# Reading a nanobody interface, one substitution at a time

An aspartate stands out among the alanines and leucines of a helical patch on the target, an ArsR family transcriptional regulator from Microlunatus phosphovorus. The binder is a nanobody. All structures and binding changes here are computed, with no measurement to confirm them.

Target sequence: MGMAVTDWSAARVAVDAEALGRIGTALADPTRRRLLLALVTGPAFPSDLAADLALTRGNVSNHLACLRGCGLVSTTPVGRRVRYELADPRLAERWPSWRSWC

Starting nanobody: QVQLVESGGGLVQAGGSLRLSCTASGYPVSKARMAWYRQAPGKERELVAAISRYLPPEYADSVKGRFTISRDNTKNTVSLQMDSLKPEDTAVYYCNAIFSDEETGPVEEFWGQGTQVTVSS

Folding the sequences together gives this model.
């Protein structure tokens, strides 16, 4: 067992209750859940997500900023635009499990 | 120019079936949110079904299990298969498209002219 394995485990344990609370609040919103599900297939731009959810680009951008702030999505600049994706692709692997337990 | 043309409406007896079709021109249905709305006399227009680029199809509770939305990217059409029709399904059905031009950024919305569906008891 190397130091890298111990450090990785300690980092996961260091996720505090406040961060979990923010994630819970983010996931309670139906629009933010739809946005996360839409990103399962890959990265997308806010305008494409807005069309897909029948929402304004501004509304979608506000929700995406919230998801980014709690660490659920990340961004990549592409020219003047910002592309969003799941922060960890393994989140998509866990969604079906959690839904079936609730 | 985006244009949506509905077809397939008509008069049908309760328990019967109809298939509505909406042909789009000027934008690929595969990259849009396509939806069917309906409006009965004296009522507000309501969402019936939607099919989108990233998410599974959505249905109004009143039509779940009876209606199926689908799209054909080759013919650039979206269809609504309506089975087990009831008199309360009587309405004008409208095709709706929502999409974004990546270069311009704004979300655009288009409507068809509507097609009448009448279900007799």

Numbering runs sequentially along each chain, not by an antibody scheme. The aspartate is target D52. Every substitution is in the binder, and each candidate is built on and compared with the current lead, initially the starting nanobody.

## L55A

Claim: the L55A candidate and the current lead bind about equally. True or false?

Result: False; predicted binding is far worse. In CDR2, binder L55 rests against target R34, L37, A38 and L53. Alanine probably cannot fill this largely hydrophobic patch, and no reliable pose emerges.

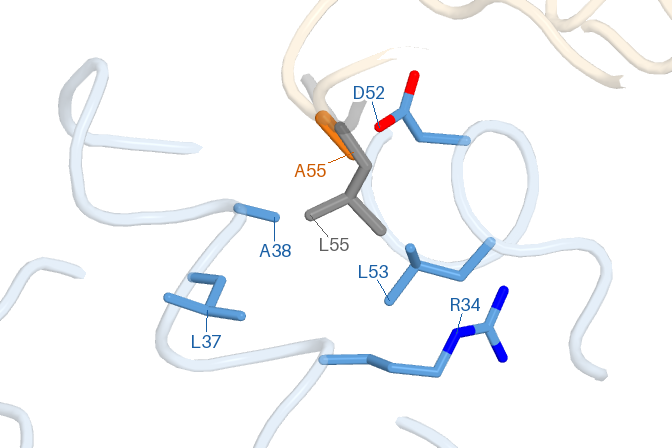
L55A, with the old side chain gray, the new one orange, and target R34, L37, A38 and L53 blue. Dashes in these pictures mark polar contacts in a single prediction; the text follows the consensus of the predictions, so the two can differ.

## S100E

Does S100E improve complementarity with the target?

Result: No, modelled binding worsens sharply. Binder S100, in CDR3, packs against target S47 and hydrogen-bonds to it. The glutamate candidate cannot be placed with confidence, perhaps because it adds bulk and negative charge near target D48.

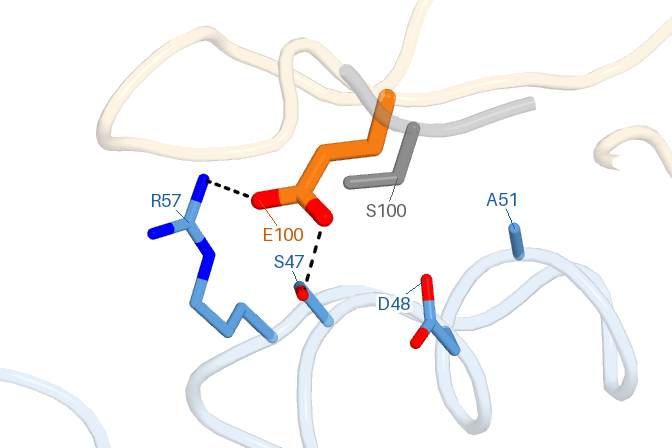
S100E beside target S47, D48 and A51.

## R33G, S52R and Y54D

What is your best estimate: do these substitutions strengthen, weaken or preserve binding?

Result: They weaken it greatly, by this prediction. Binder R33 in CDR1, with S52 and Y54 in CDR2, originally surrounds target D52. Y54D could set acid against acid, but the pose is uncertain and no single substitution can be blamed.

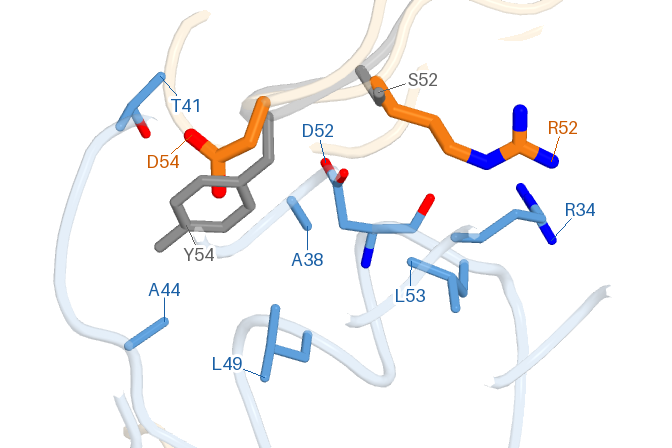
Y54D and S52R, laid onto the earlier pose, near target A38, A44 and D52.

## S52N, F99Y and E102D

Claim: this candidate binds about as well as the current lead. True or false?

Result: False; it is predicted to bind worse. Binder N52 touches target D52 without serine's hydrogen bond, a plausible cost. In CDR3, position 99 still only grazes target A51, while D102 trades an unfavorable approach to target D48 for a salt bridge with R81.

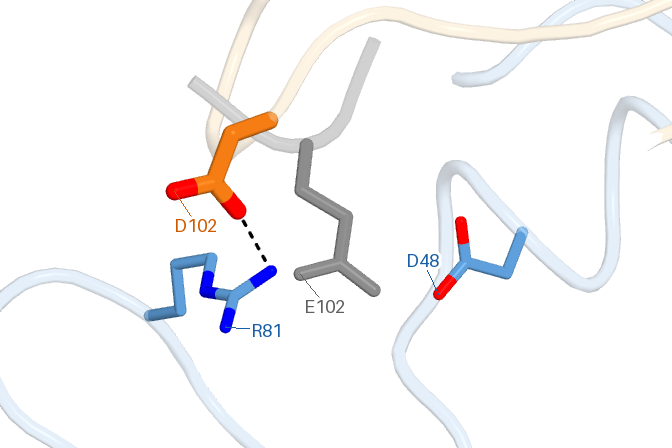
E102D with target D48 and R81.

## V107I

Does V107I give a better fit to the target?

Result: No, computed binding is about unchanged, and valine stays. This CDR3 side chain shifts from target A51 to A50, apparently exchanging one small hydrophobic contact for another.

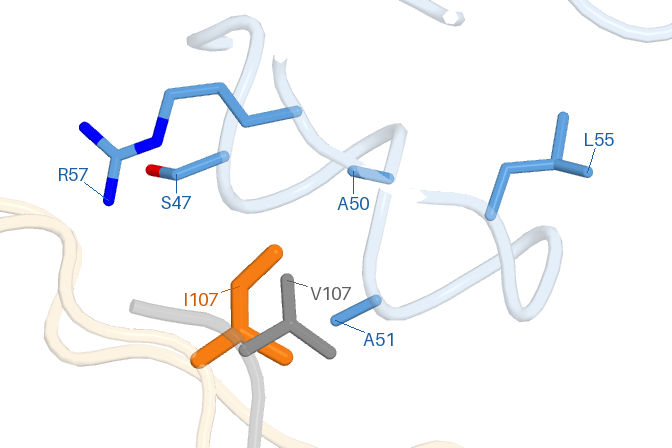
V107I near target A50 and A51.

## R53N, L55E and V107I

Would you expect this set to strengthen, weaken or preserve binding?

Result: It weakens predicted binding. Binder E55 pairs with target R34 but leaves L37 and A38, and binder E58 loses its own bridge to R34. Hydrophobic packing seems to be spent on merely relocating a salt bridge. Binder N53 keeps the backbone hydrogen bond to target D52, and I107 contacts A51.

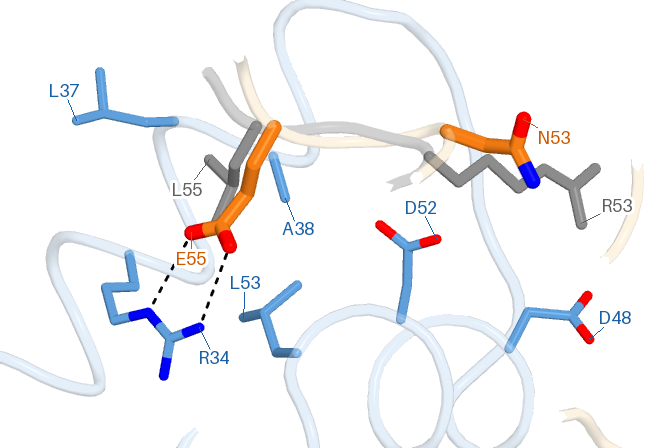
L55E and R53N with target R34, L37, A38 and D52.

## E102R

Claim: the E102R candidate and the current lead bind about equally. True or false?

Result: True in the model, and the lead is unchanged. Arginine removes the like-charge approach to target D48 but only brushes S47 and R57. Binder R53 gains a salt bridge to D48 while binder S100 loses its hydrogen bond, so the effects may cancel.

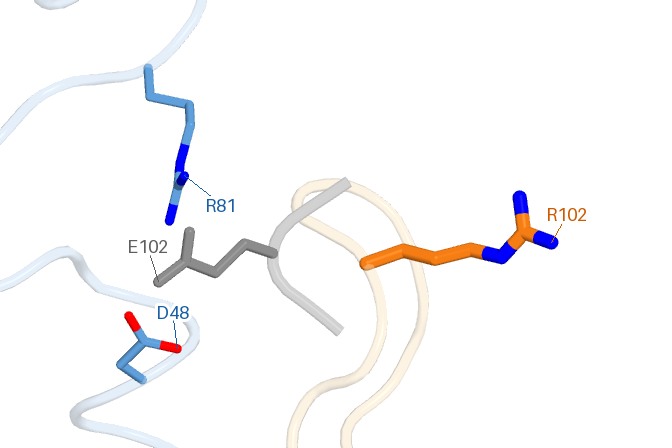
E102R with target D48 and R81.

## R53T, L55M and F99V

Do these substitutions improve complementarity?

Result: No, predicted binding worsens. Binder M55 keeps target L37, A38 and L53 but misses R34, and binder Y54 shifts from target D48 toward T41. T53 retains its backbone bond and V99 stays peripheral. A disturbed CDR2 fit may be responsible.

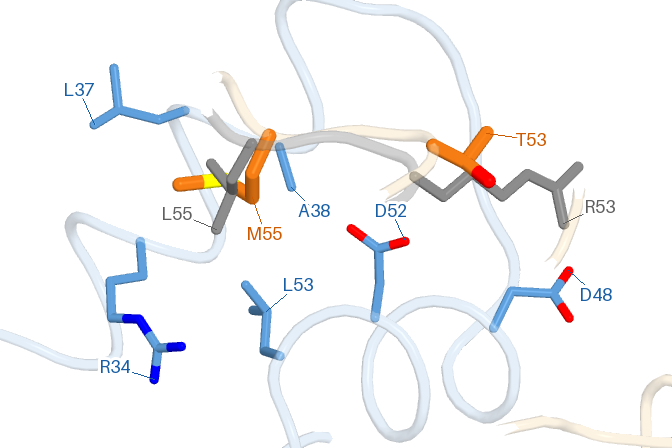
L55M and R53T near target R34, L37, A38 and D52.

## S100Q

What is your estimate for S100Q: stronger, weaker or preserved binding?

Result: Much weaker, by this prediction. Serine's contact with target S47 gives way to an unresolved pose. Glutamine is glutamate's size but neutral, suggesting that bulk is enough to cause trouble here.

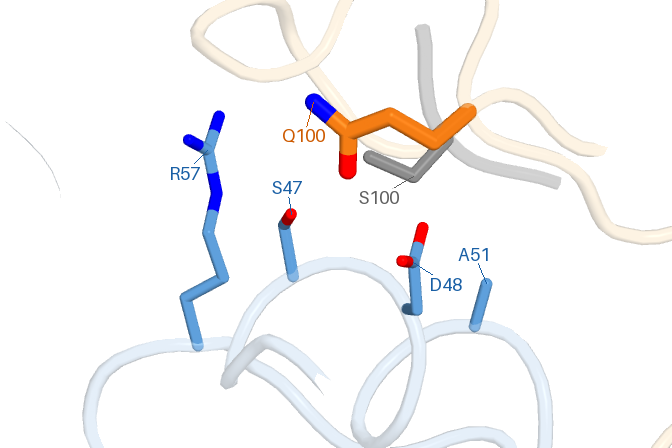
S100Q beside target S47, D48 and A51.

## Y54F, L55F and G105Y

Claim: this candidate matches the current lead in binding. True or false?

Result: False; modelled binding is far worse, with no dependable pose. Binder Y54, which lies against target A38, A44, D48 and D52, loses its hydroxyl. Rings also replace L55 and CDR3's G105, which skims target S47 and R57. Crowding is possible, but the effects cannot be separated.

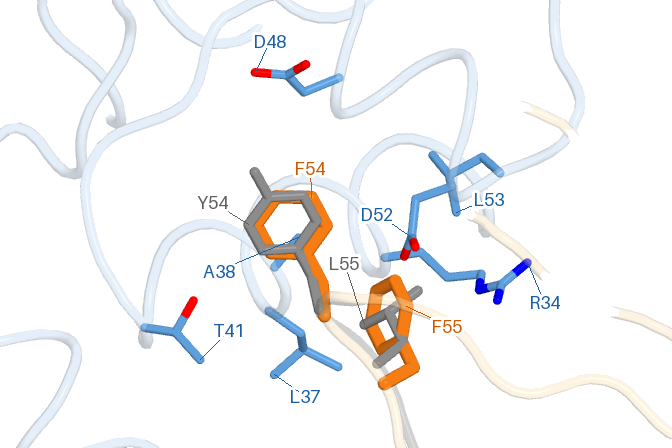
Y54F and L55F near target L37, A38, D48 and D52.

## Y54T

Does Y54T improve the fit at the interface?

Result: No, computed binding worsens. Threonine touches target A38 and hydrogen-bonds to D52, but no longer reaches A44 or D48. Binder S52 and R53 lose their hydrogen bonds to D52, although R53 gains a salt bridge to it. The ring probably both covers surface and positions the loop.

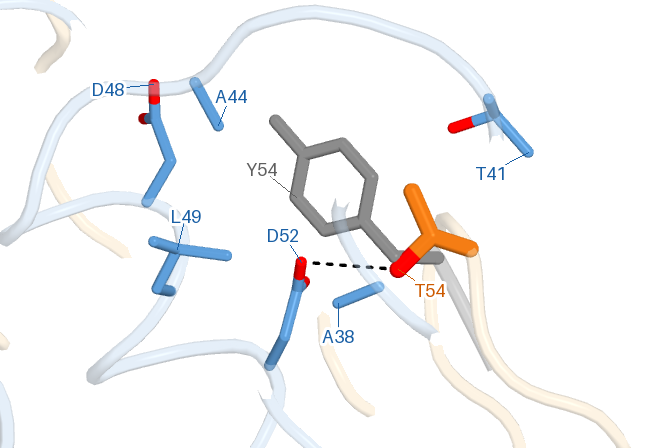
Y54T with target A38, A44, D48 and D52.

## S100A, E102S and P106A

Would you estimate that this set strengthens, weakens or preserves binding?

Result: It strengthens predicted binding, and all three substitutions enter the current lead. Binder A100 gives up serine's hydrogen bond but packs against target S47 and D48. S102 removes the negative charge near D48. A106 grazes target R57, where proline had no steady contact, and binder V107 now packs on R57 too. CDR3 may settle more closely, though no substitution earns the credit alone.

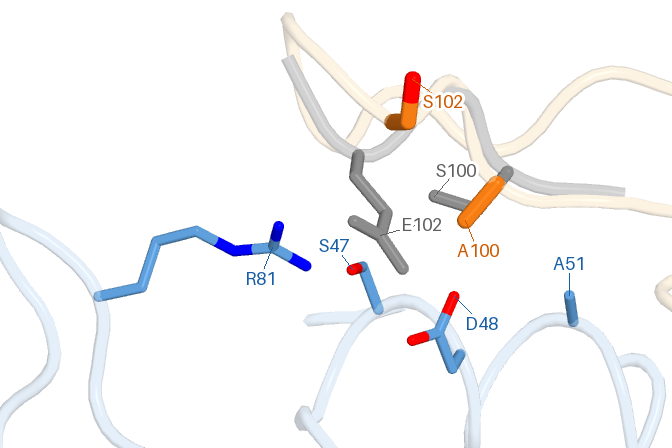
S100A and E102S near target S47, D48 and R81.

## L55G, F99W and G105I

Claim: this candidate and the current lead bind about equally. True or false?

Result: False; predicted binding falls steeply, and no credible pose is found. Glycine removes the binder side chain covering target L37 and A38, echoing L55A. Added bulk at 99, near target A51, or at 105, whose backbone bonds to target R57 in the lead, may contribute.

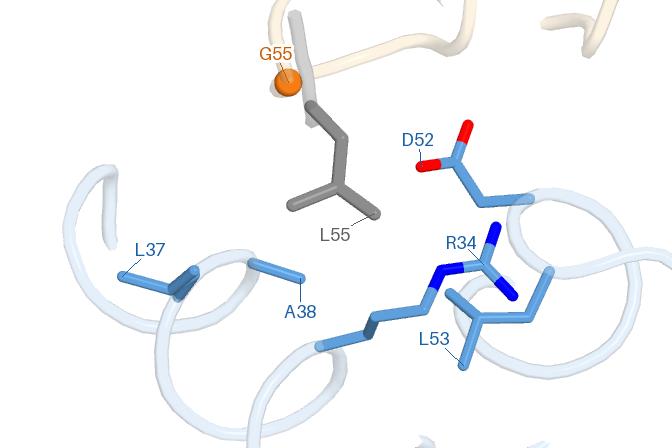
L55G, laid onto the earlier pose, near target L37, A38 and L53.

## L55T, A100G and S102R

Do these substitutions make the surfaces more complementary?

Result: No, modelled binding is far worse. Binder T55 leaves target L37 and A38 to hydrogen-bond with D52, and G100 retains only glancing contact with S47 and D48. R102 makes a backbone hydrogen bond with target R81 but brings like charges together. Lost packing and repulsion could both matter.

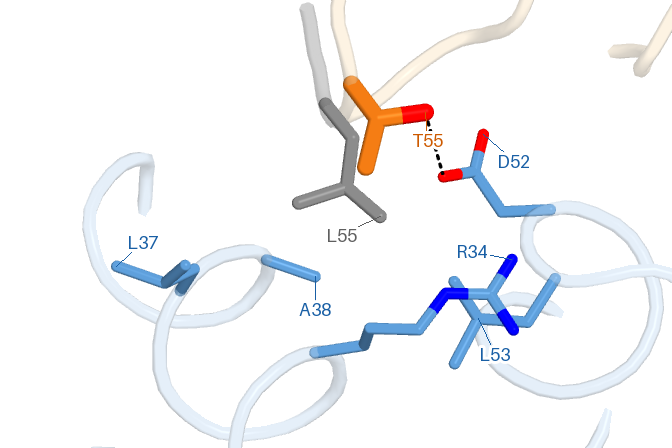
L55T with target L37, A38 and D52.

## G105E

What is your best estimate: does G105E strengthen, weaken or preserve binding?

Result: It strengthens binding, by this prediction, and joins the current lead. Binder E105 keeps glycine's backbone hydrogen bond to target R57, adds packing against S47 and R81, and forms a salt bridge with R81. The acid appears to suit this basic edge of the site, outweighing binder A100's lost contact with target D48.

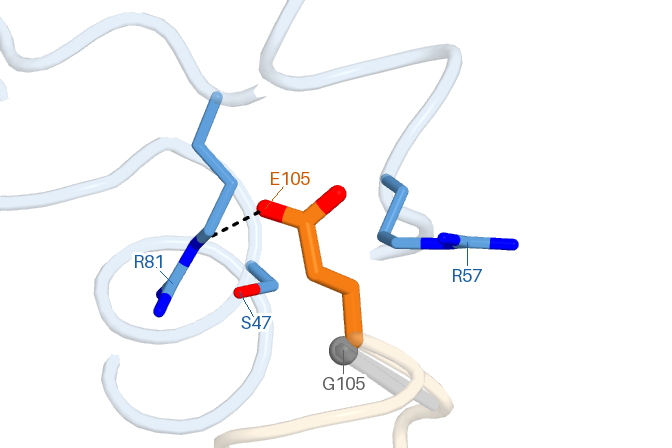
G105E with target S47, R57 and R81.

## Y54E, F99V and T104A

Claim: this candidate binds about as well as the current lead. True or false?

Result: False; it is predicted to bind worse. Binder E54 keeps target A38 and bonds to T41 but leaves A44, D48 and D52, and binder S52 loses its hydrogen bond. V99 and CDR3's A104 change only marginal contacts, so losing the tyrosine is the likeliest cause.

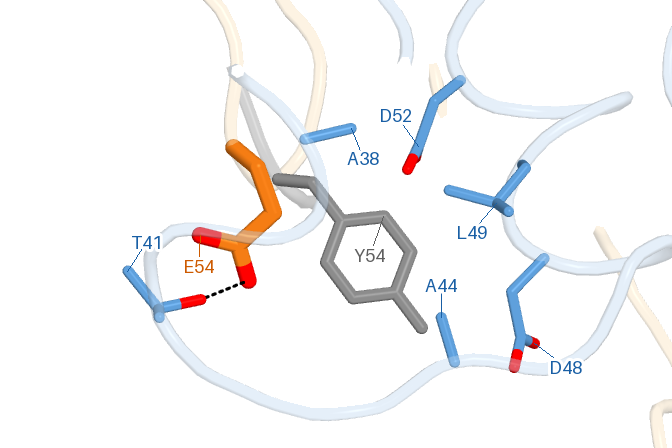
Y54E near target A38, T41, D48 and D52.

## S52V

Does S52V improve complementarity with the target?

Result: No, computed binding worsens greatly. Valine touches target D52 but has no hydroxyl to offer its carboxylate. Binder R53 also loses its backbone bond to D52, and Y54 slips off target A44 and D48, suggesting that serine holds the loop in register.

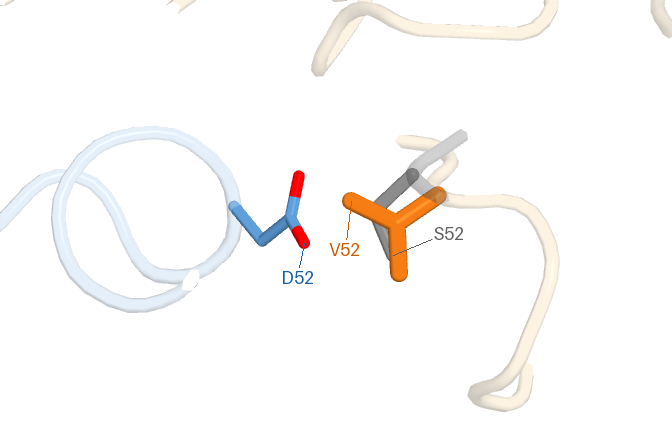
S52V beside target D52.

## R53G, Y54V and A100E

Would you expect these substitutions to strengthen, weaken or preserve binding?

Result: They weaken predicted binding severely, leaving the pose in doubt. The binder loses R53, which in the lead forms a salt bridge with target D48, and the Y54 ring, while a long acid replaces the alanine against target S47. Any of these could contribute.

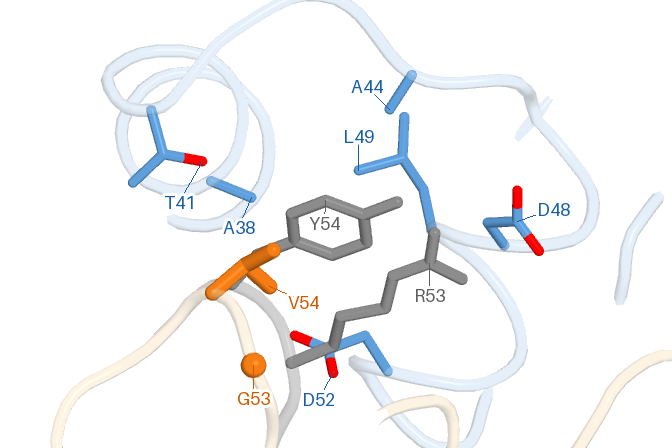
Y54V and R53G, laid onto the earlier pose, near target A44, D48 and D52.

## V107Y

Claim: the V107Y candidate and the current lead bind about equally. True or false?

Result: False; modelled binding is far worse. Tyrosine keeps target A51, reaches A50 and hydrogen-bonds to the backbone of the target's L55, but drops valine's packing on R57. Binder S102 gains contacts too, so the contacts do not readily explain so large a loss.

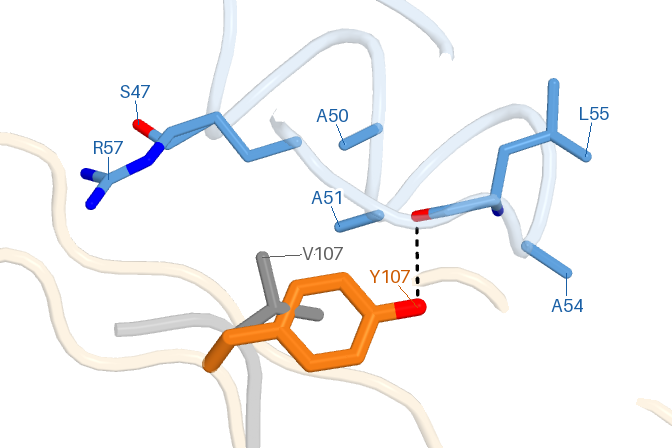
V107Y near target A50, A51, L55 and R57.

## What this target wants from a binder

The best design carries S100A, E102S, G105E and P106A. It is predicted to bind far better than the starting nanobody, with moderate confidence in the modelled interface.

Final nanobody: QVQLVESGGGLVQAGGSLRLSCTASGYPVSKARMAWYRQAPGKERELVAAISRYLPPEYADSVKGRFTISRDNTKNTVSLQMDSLKPEDTAVYYCNAIFADSETEAVEEFWGQGTQVTVSS

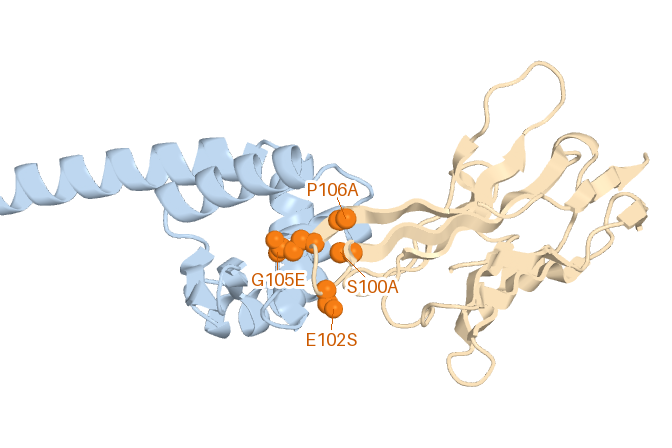
The final complex, with the target pale blue, the binder pale orange, and side chains that differ from the start as orange spheres.

The predictions favor keeping the binder's grip around target D52: the small hydroxyl of S52, the backbone bonds of R53 and Y54, and packing from R33. They favor tyrosine at binder 54 to span target A38, A44 and D48, and leucine at 55 to cover L37, A38 and L53. Binder R53 and E58 supply opposite charges to target D48 and R34, though neither is tested alone.

In CDR3, the predictions favor a small residue at 100 against target S47, with alanine accompanied by S102 and A106, and glutamate at 105 to meet target R81. Modest aliphatic side chains at binder 98 and 107 cover target A51. They argue against losing the hydroxyl at 52, shrinking 54 or 55, placing a long side chain at 100 or tyrosine at 107, and trading established packing for a new polar contact.